Mutating a nanobody against a Hirschia DUF952 domain-containing protein

Target, the DUF952 domain-containing protein from Hirschia: MIVGQNVIMENRLLFKILDATAWQAAIAGELVQAPVDIADGYVHFSTAFQVQETLDKWFQGEEEAVLIAFDANAFGDQLKWEVSRGNDKFPHVYGEVRANQAIKVWYMDIGPSGAPQAPDDALKFELPE

Starting nanobody, numbered sequentially rather than by an antibody scheme: QVQLQESGGGLVQAGGSLRLSCAASGNLDSIQFQGWYRQAPGKERELVAGIGSGGTTTYADSVKGRFTISRDNAKNTVYLQMNSLKPEDTAVYYCAVFIVSRGTHRSINLYWGQGTQVTVSS

This is the structural model for those sequences.
């Protein structure tokens, strides 16, 4: 695991987890957001390292979930890294997120934990540049 | 893999009309979205109009009643008829096509045109 300089300074890729219905709504012009985002007042993201734990904890049995990659630089000052579960910092966006900002989307199959499994391709994905 | 050919932009007086077209070609297995976004200087790119996989159309509130999107399925081409144009419609207009592809994992790829300038003068 690379935790040092590159992960902290180079968390360029942020991942959003949505069910497919929420993604379809976003394509149709609504915001990229989940019910927890509405409740909390900011959009929850994960780093590649954080994705699977989030899926395991909150997405049990979700057969229609998608994993969506975003460029952290698109969010500017709206992006905050805030302590949440396990004393880890998580990326939170205090602002609107829209489908056109997505870089790529993956459908996920249910894995051994009973939650969706993040595809290896997604976790290894690097920004085109 | 996917090519987008945009046309129809230009300069027009307020109240005038333009028609944009975007032809998509290449590997178009399953189109999830075809449509138009626009970006004015200093602003974020925004959805203008689009057609989903089931044929459902969507429009930004700012263009409803003035713009009409249509699709020629045989040509995989979408058209945006822009009537009653306002200076506020001035922007670079981007064709967008989002396609579900198969591979190791099913995914959605977002393809963007190069953009065409629309300028509406007072």
């Amino acid at each position: 695991m690379i935790v040092g300089q590159n992960v902290i300074m180079e968390n360029r890729l942020l991942f959003k987890i949505l069910d497919a219905t929420a993604w379809q709504a976003a394509i149709a012009g609504e915001l990229v957001q989940a019910p927890v985002d509405i409740a909390d007042g900011y959009v929850h993201f994960s780093t590649a390292f954080q994705v699977q734990e989030t899926l395991d904890k909150w997405f049990q049995g979700e057969e229609e979930a998608v994993l969506i990659a975003f460029d952290a630089n698109a969010f500017g000052d709206q992006l905050k890294w805030e302590v949440s579960r396990g004393n880890d910092k998580f990326p939170h966006v205090y602002g609107e997120v829209r489908a056109n900002q997505a870089i790529k989307v993956w459908y996920m199959d249910i894995g051994p934990s009973g939650a969706p499994q993040a595809p290896d391709d997604a976790l290894k994905f690097e920004l085109p540049e | 893999q996917v090519q987008l050919q945009e046309s129809g932009g230009g300069l027009v007086q307020a109240g005038g009309s333009l028609r944009l077209s975007c032809a998509a070609s290449g590997n178009l297995d399953s189109i999830q979205f075809q449509g138009w976004y626009r970006q004015a200087p200093g602003k974020e790119r925004e959805l203008v109009a689009g057609i989903g996989s089931g044929g459902t159309t969507t429009y930004a509130d700012s263009v409803k009643g003035r713009f009409t999107i249509s699709r020629d399925n045989a040509k995989n081409t979408v058209y945006l008829q822009m009537n009653s144009l306002k200076p506020e419609d001035t922007a670079v207009y981007y064709c967008a096509v989002f396609i579900v592809s198969r591979g190791t994992h099913r995914s959605i790829n977002l393809y963007w045109g190069q953009g065409t300038q629309v300028t509406v003068s007072s």

All structures and binding outcomes described here were computed, not measured.

1. The R106I variant was predicted to associate with the target far less readily than the starting design. In the binder's CDR3, R106 had rested against target Y107 and shared a backbone-to-backbone hydrogen bond with it. The variant could not be placed reliably on the target. Isoleucine keeps those backbone groups, so the loss probably reflected its shorter, branched, uncharged side chain.

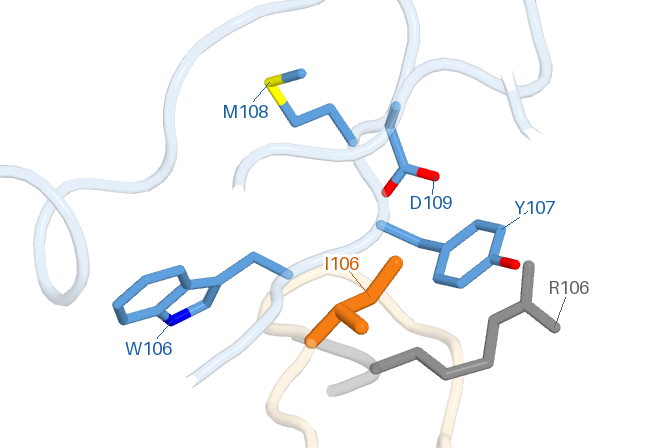
R106I near target W106, Y107, M108 and D109, with the old side chain in gray, the new one in orange and target residues in blue. Each close-up shows one of several predicted models, with close polar atoms joined by dashes; some don't hold up in repeat predictions, and the text doesn't count them.

2. Here is what S107A and N109S did together: they sharply lowered predicted affinity. In CDR3, S107 had lain against target W106, while N109 had only grazed target K104. No dependable complex emerged after the change. Removing the serine hydroxyl or shortening the asparagine could have been responsible, and the starting design was kept.

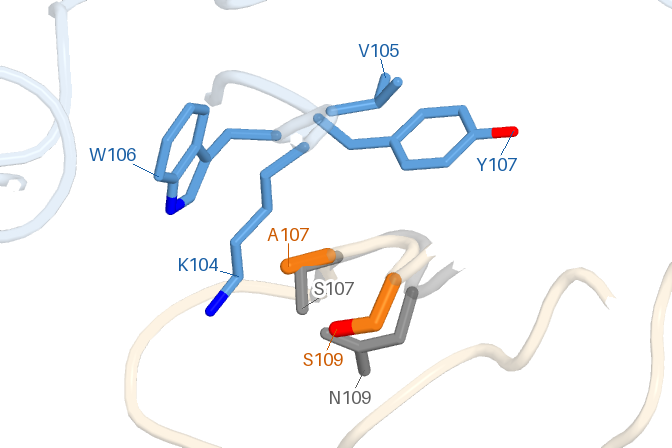
S107A and N109S beside target K104, V105, W106 and Y107.

3. With F33V and T58L, the binder's predicted grip was much looser than before, and its position was uncertain. F33 in CDR1 had contacted target I27, while T58 in CDR2 had touched target A28 and hydrogen-bonded to its backbone. Valine offers less nonpolar surface than phenylalanine, and leucine has no hydroxyl, so either mutation might have weakened the hold on this target helix.

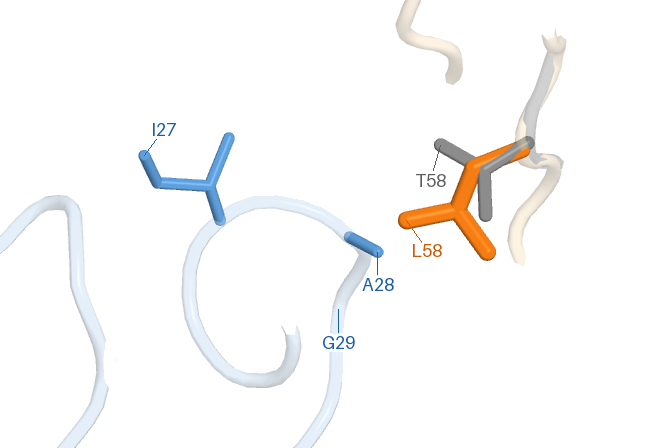
T58L, overlaid on the earlier design's pose, with target I27, A28 and G29.

4. Once F98L was introduced, the nanobody became a far weaker binder in the prediction. F98, in CDR3, had pressed against target I27, and the leucine variant had no convincing binding mode. Both side chains are hydrophobic, which suggested that the size or flat shape of the ring mattered too.

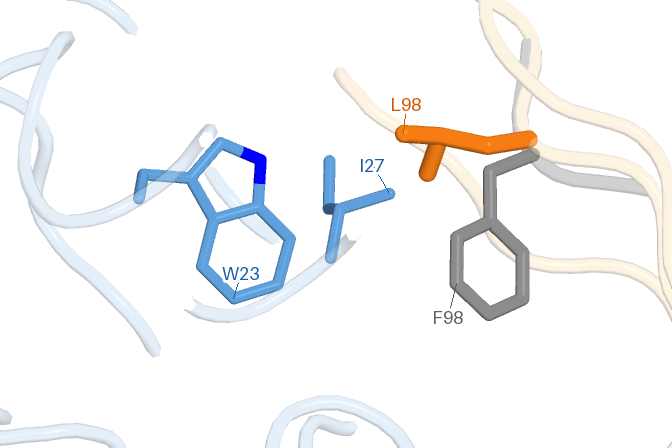
F98L, superimposed on the earlier design's pose, with target W23 and I27.

5. In terms of predicted binding, the T58E variant was severely impaired. Binder T58 had sat against target A28 and hydrogen-bonded to its backbone, whereas glutamate gave no trustworthy arrangement. Glutamate is longer, negatively charged and normally unable to donate a side-chain hydrogen bond. Like the leucine of step 3, it may have been a poor substitute for a small residue with a hydroxyl.

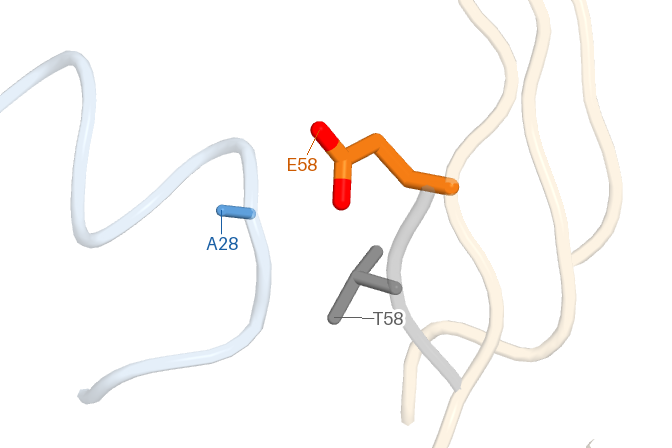
T58E next to target A28.

6. With I108A installed, the nanobody was predicted to be a greatly inferior binder. I108 in CDR3 had nestled among target W23, V105 and Y107, with a main-chain hydrogen bond to V105. The variant's placement was unresolved. Alanine's lone methyl group was probably too small to cover this hydrophobic patch, where a target helix meets a strand.

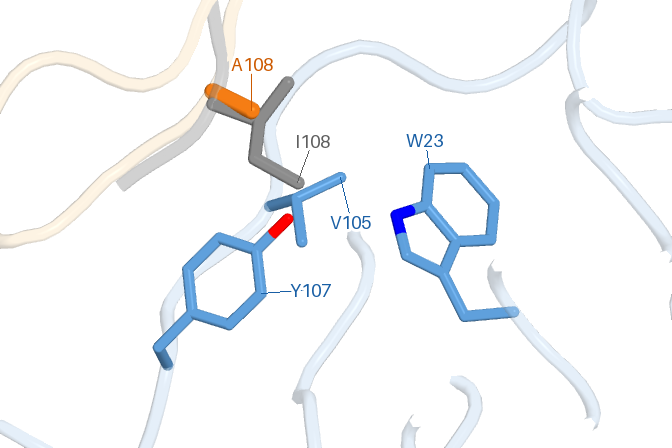
I108A among target W23, V105 and Y107.

7. The I108D variant was predicted to associate far less readily than the starting design, still the best design so far. No reliable complex replaced the one in which binder I108 met target W23, V105 and Y107. Aspartate is closer to isoleucine in size than alanine is, but burying a charge is costly. Together, the two substitutions suggested a need for nonpolar bulk here.

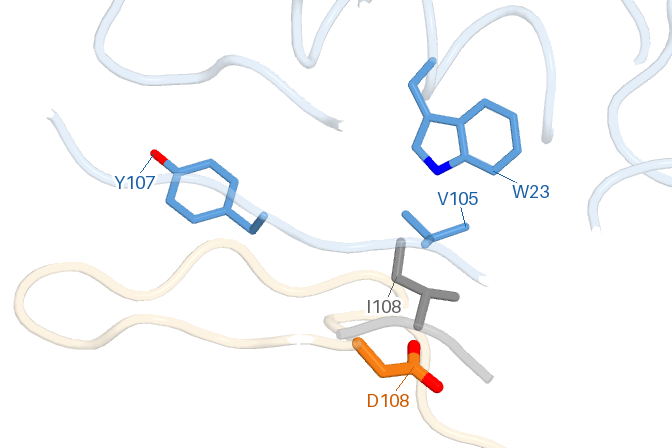
I108D with target W23, V105 and Y107.

8. Here is what G52F did to the binder: it raised predicted affinity. G52 in CDR2 had made no consistent contact with the target, whereas the new ring lay across target Q24, I27 and A28. It appeared to fill unused space along the helix, burying more surface next to the contacts of binder F33 and T58. The mutation was carried forward.

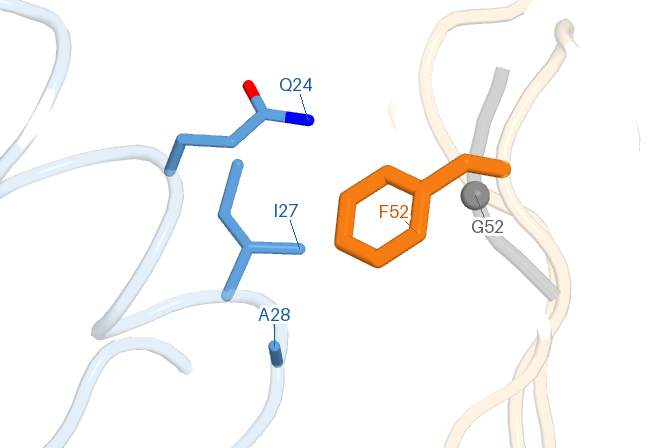
G52F alongside target Q24, I27 and A28.

9. The L110I variant's modelled grip was tighter than that of the best design so far. This CDR3 position touched target A102 both before and after, and elsewhere binder I108 lost its contact with target W23. The contacts therefore did not explain the gain, although moving the side chain's branch point may have altered the fit. L110I was kept along with G52F.

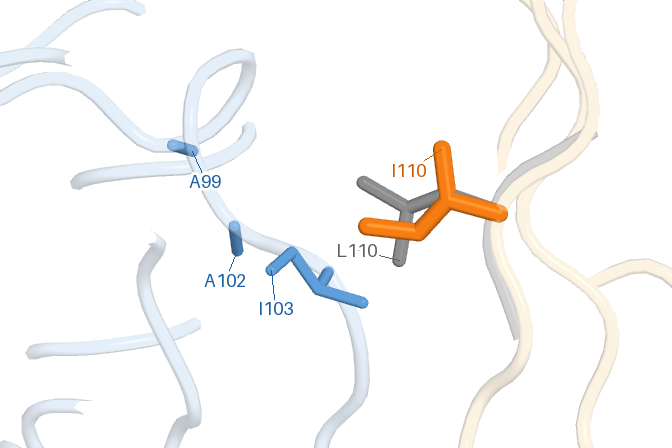
L110I near target A99, A102 and I103.

10. Once R106F and S107G were introduced, the nanobody became a much weaker predicted binder, with no well-defined position on the target. Binder R106 had paired its backbone with target Y107 and leaned on that residue, while binder S107 had contacted target W106. Glycine may have made this stretch of CDR3 too flexible, or arginine may have been missed, as in step 1. Neither mutation was kept.

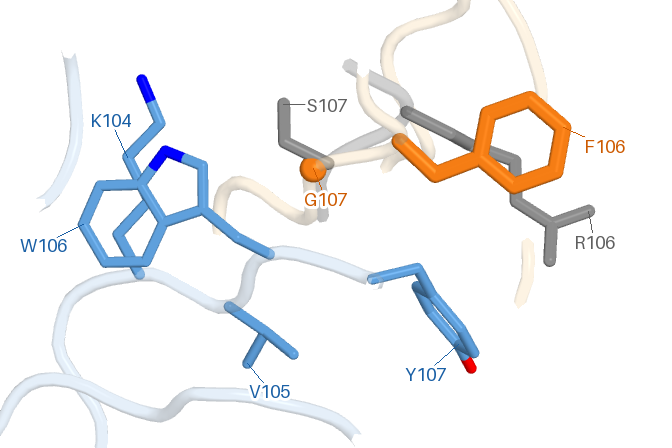
R106F and S107G beside target K104, V105, W106 and Y107.

11. Predicted binding improved in the variant carrying Q32L and H105S. In CDR1, Q32 had hydrogen-bonded to target Y107, whereas L32 only brushed target I27. In CDR3, S105 kept the histidine's contact with target P119 and added a hydrogen bond to target D121, a natural partner for a small hydroxyl. Binder R45 also gained a backbone hydrogen bond to target N100, and binder I108 again reached target W23. The new bonds may have outweighed the lost one, but neither mutation was tested alone. Both joined G52F and L110I in the best design so far.

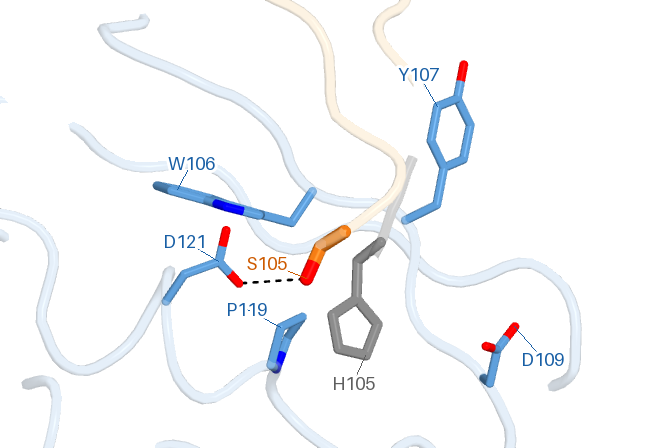
H105S with target W106, Y107, D109, P119 and D121.

12. With F52V installed, the nanobody was computed to be an inferior binder. Binder F52 had spanned target Q24, I27 and A28, but valine reached only A28. The hydrogen bonds from binder R45 to target N100 and from binder N109 to target K104 also disappeared, although binder F98 gained a contact with target A99. Valine seemed too short to cover the helix, and phenylalanine stayed.

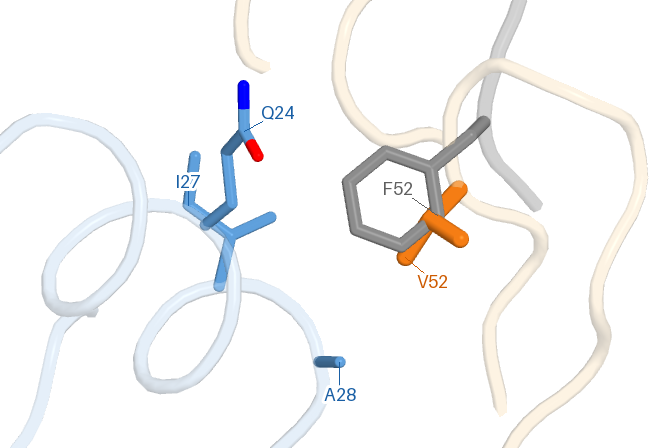
F52V facing target Q24, I27 and A28.

13. The variant with F33Y and I110G was predicted to associate far less readily than the best design so far. Binder F33 had touched target I27 and binder I110 had touched target A102, but the new contacts could not be established. Tyrosine added a polar hydroxyl near a nonpolar partner, and glycine removed a packing side chain entirely. Either could have caused the loss.

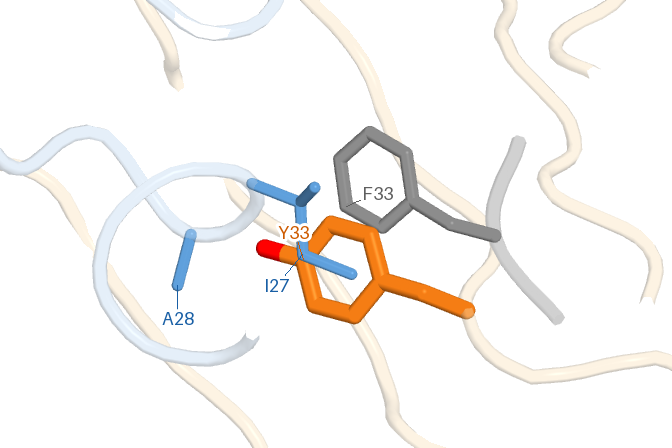
F33Y near target I27 and A28.

14. Here is what F98L and S105G did as a pair: they greatly lowered predicted affinity and left no credible complex. By now binder F98 lay against both W23 and I27 of the target, while binder S105 touched target P119 and hydrogen-bonded to D121. F98L alone had been damaging in step 4 and may have sufficed here, so the cost of losing the serine remained unknown.

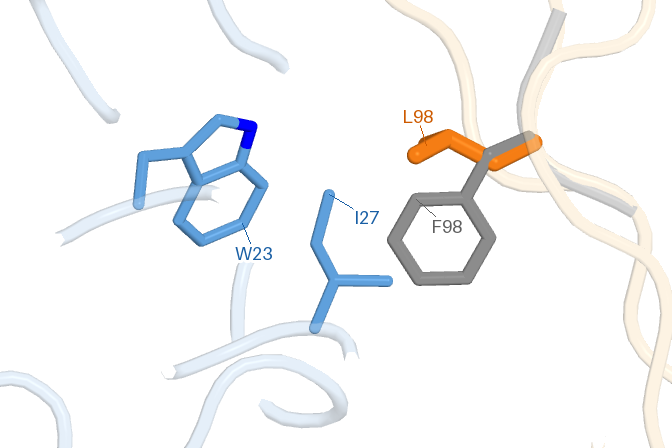
F98L, laid over the earlier design's pose, beside target W23 and I27.

15. The F33E variant's predicted grip was far looser than that of the best design so far. The ring of binder F33 had covered target I27, and with glutamate the nanobody could not be positioned with confidence. An isoleucine side chain offers a carboxylate nothing in exchange for the water it displaces, which probably made this a poor site for a charge.

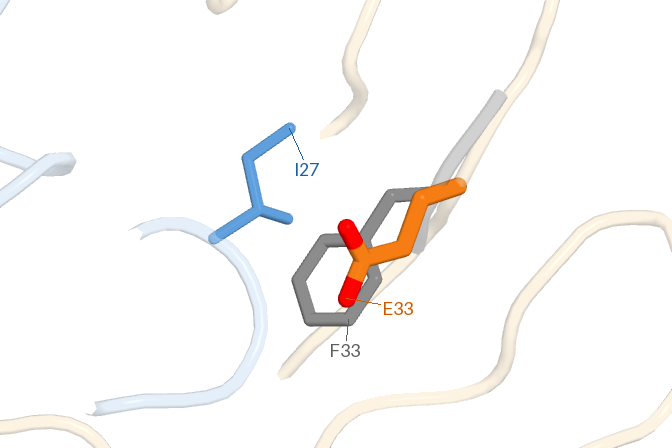
F33E, overlaid on the earlier design's pose, with target I27.

16. Once F33M was introduced, the nanobody became a weaker binder in the model, though the drop was smaller than with glutamate. Methionine only skimmed target I27, where phenylalanine had made full contact. Binder L32 now settled against I27, but binder F52 lost target Q24, and binder R45 lost its backbone hydrogen bond to target N100. A flexible nonpolar chain apparently replaced the rigid ring only in part, and F33 was retained.

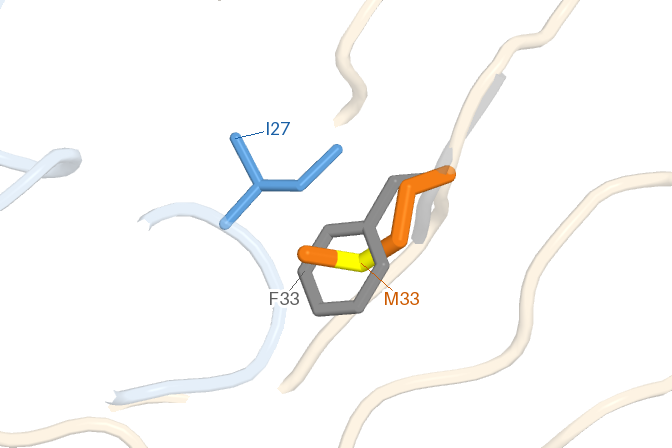
F33M next to target I27.

17. As for predicted binding, the F52R variant was badly impaired. Arginine formed a hydrogen bond to target Q24 but gave up the ring's packing against target Q24, I27 and A28. The hydrogen bonds from binder R45 and N109 to target N100 and K104, respectively, were lost too. Taken with glycine and valine, this implied that broad nonpolar coverage was worth more here than a polar bond.

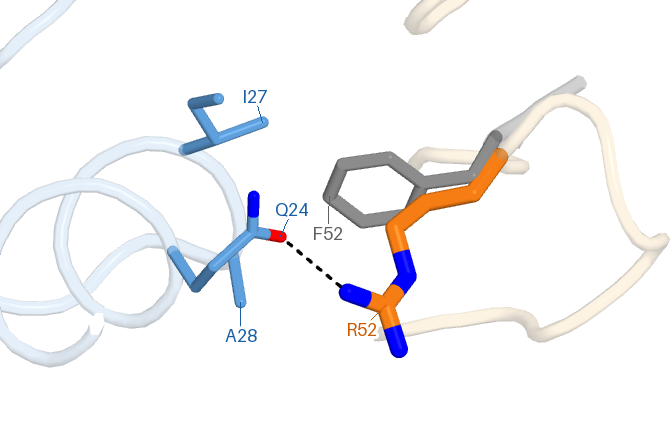
F52R beside target Q24, I27 and A28.

18. With F98L and R106Y installed, the nanobody was expected to be far inferior to the best design so far, and its binding geometry was unresolved. Binder F98 had contacted target W23 and I27, and binder R106 had held target Y107 through packing and a backbone hydrogen bond. Because F98L had already fared badly alone, this step said little about tyrosine. Both mutations were discarded.

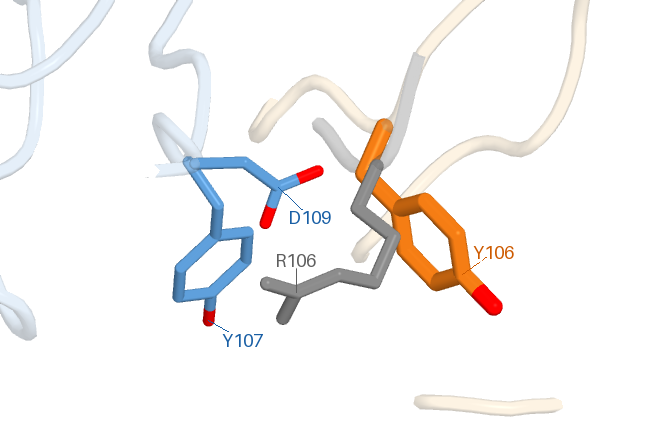
R106Y, superimposed on the earlier design's pose, with target Y107 and D109.

The best design overall came from step 11. It carried Q32L, G52F, H105S and L110I, and was predicted to bind far better than the starting nanobody, with a confidently modelled interface.

Final sequence: QVQLQESGGGLVQAGGSLRLSCAASGNLDSILFQGWYRQAPGKERELVAGIFSGGTTTYADSVKGRFTISRDNAKNTVYLQMNSLKPEDTAVYYCAVFIVSRGTSRSINIYWGQGTQVTVSS

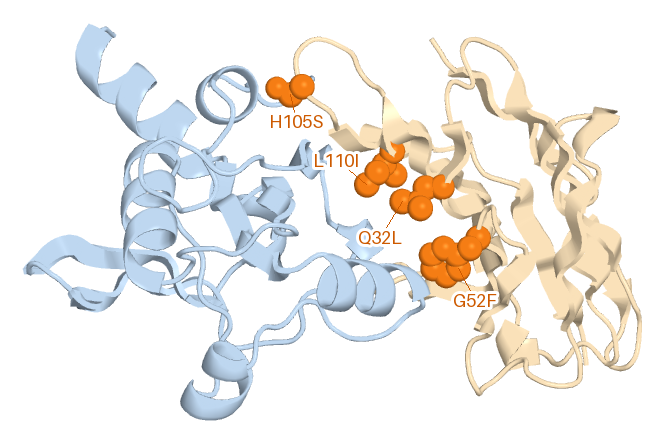
The whole final complex, with the target in pale blue, the binder in pale orange and the side chains that differ from the start as orange spheres.

Against this target, the predictions favored aromatic coverage of the helix bearing W23, Q24, I27 and A28. Phenylalanine at binder positions 33, 52 and 98 did better than every replacement tried, including smaller or more flexible hydrophobic residues. Beside them, the preferred residue at binder position 58 was threonine, hydrogen-bonded to the backbone of target A28.

The predictions also favored a CDR3 running along the target strand from K104 to Y107. Binder R106 and I108 supplied backbone hydrogen bonds, I108 added nonpolar bulk, and the polar S107 and N109 met target W106 and K104. Isoleucine was preferred to leucine at binder position 110, against target A102. Serine at binder position 105, bonded to target D121, was favored in combination with L32, while framework residues Y37, R45 and W112 gathered around target N100.

The changes to avoid, according to the predictions, were charges at binder positions 33, 52, 58 and 108, smaller side chains in place of the three phenylalanines or I108, and replacement of R106 by isoleucine. Paired mutations that put glycine into CDR3 or an aromatic residue at binder position 106 were also disfavored, although their individual effects were never isolated.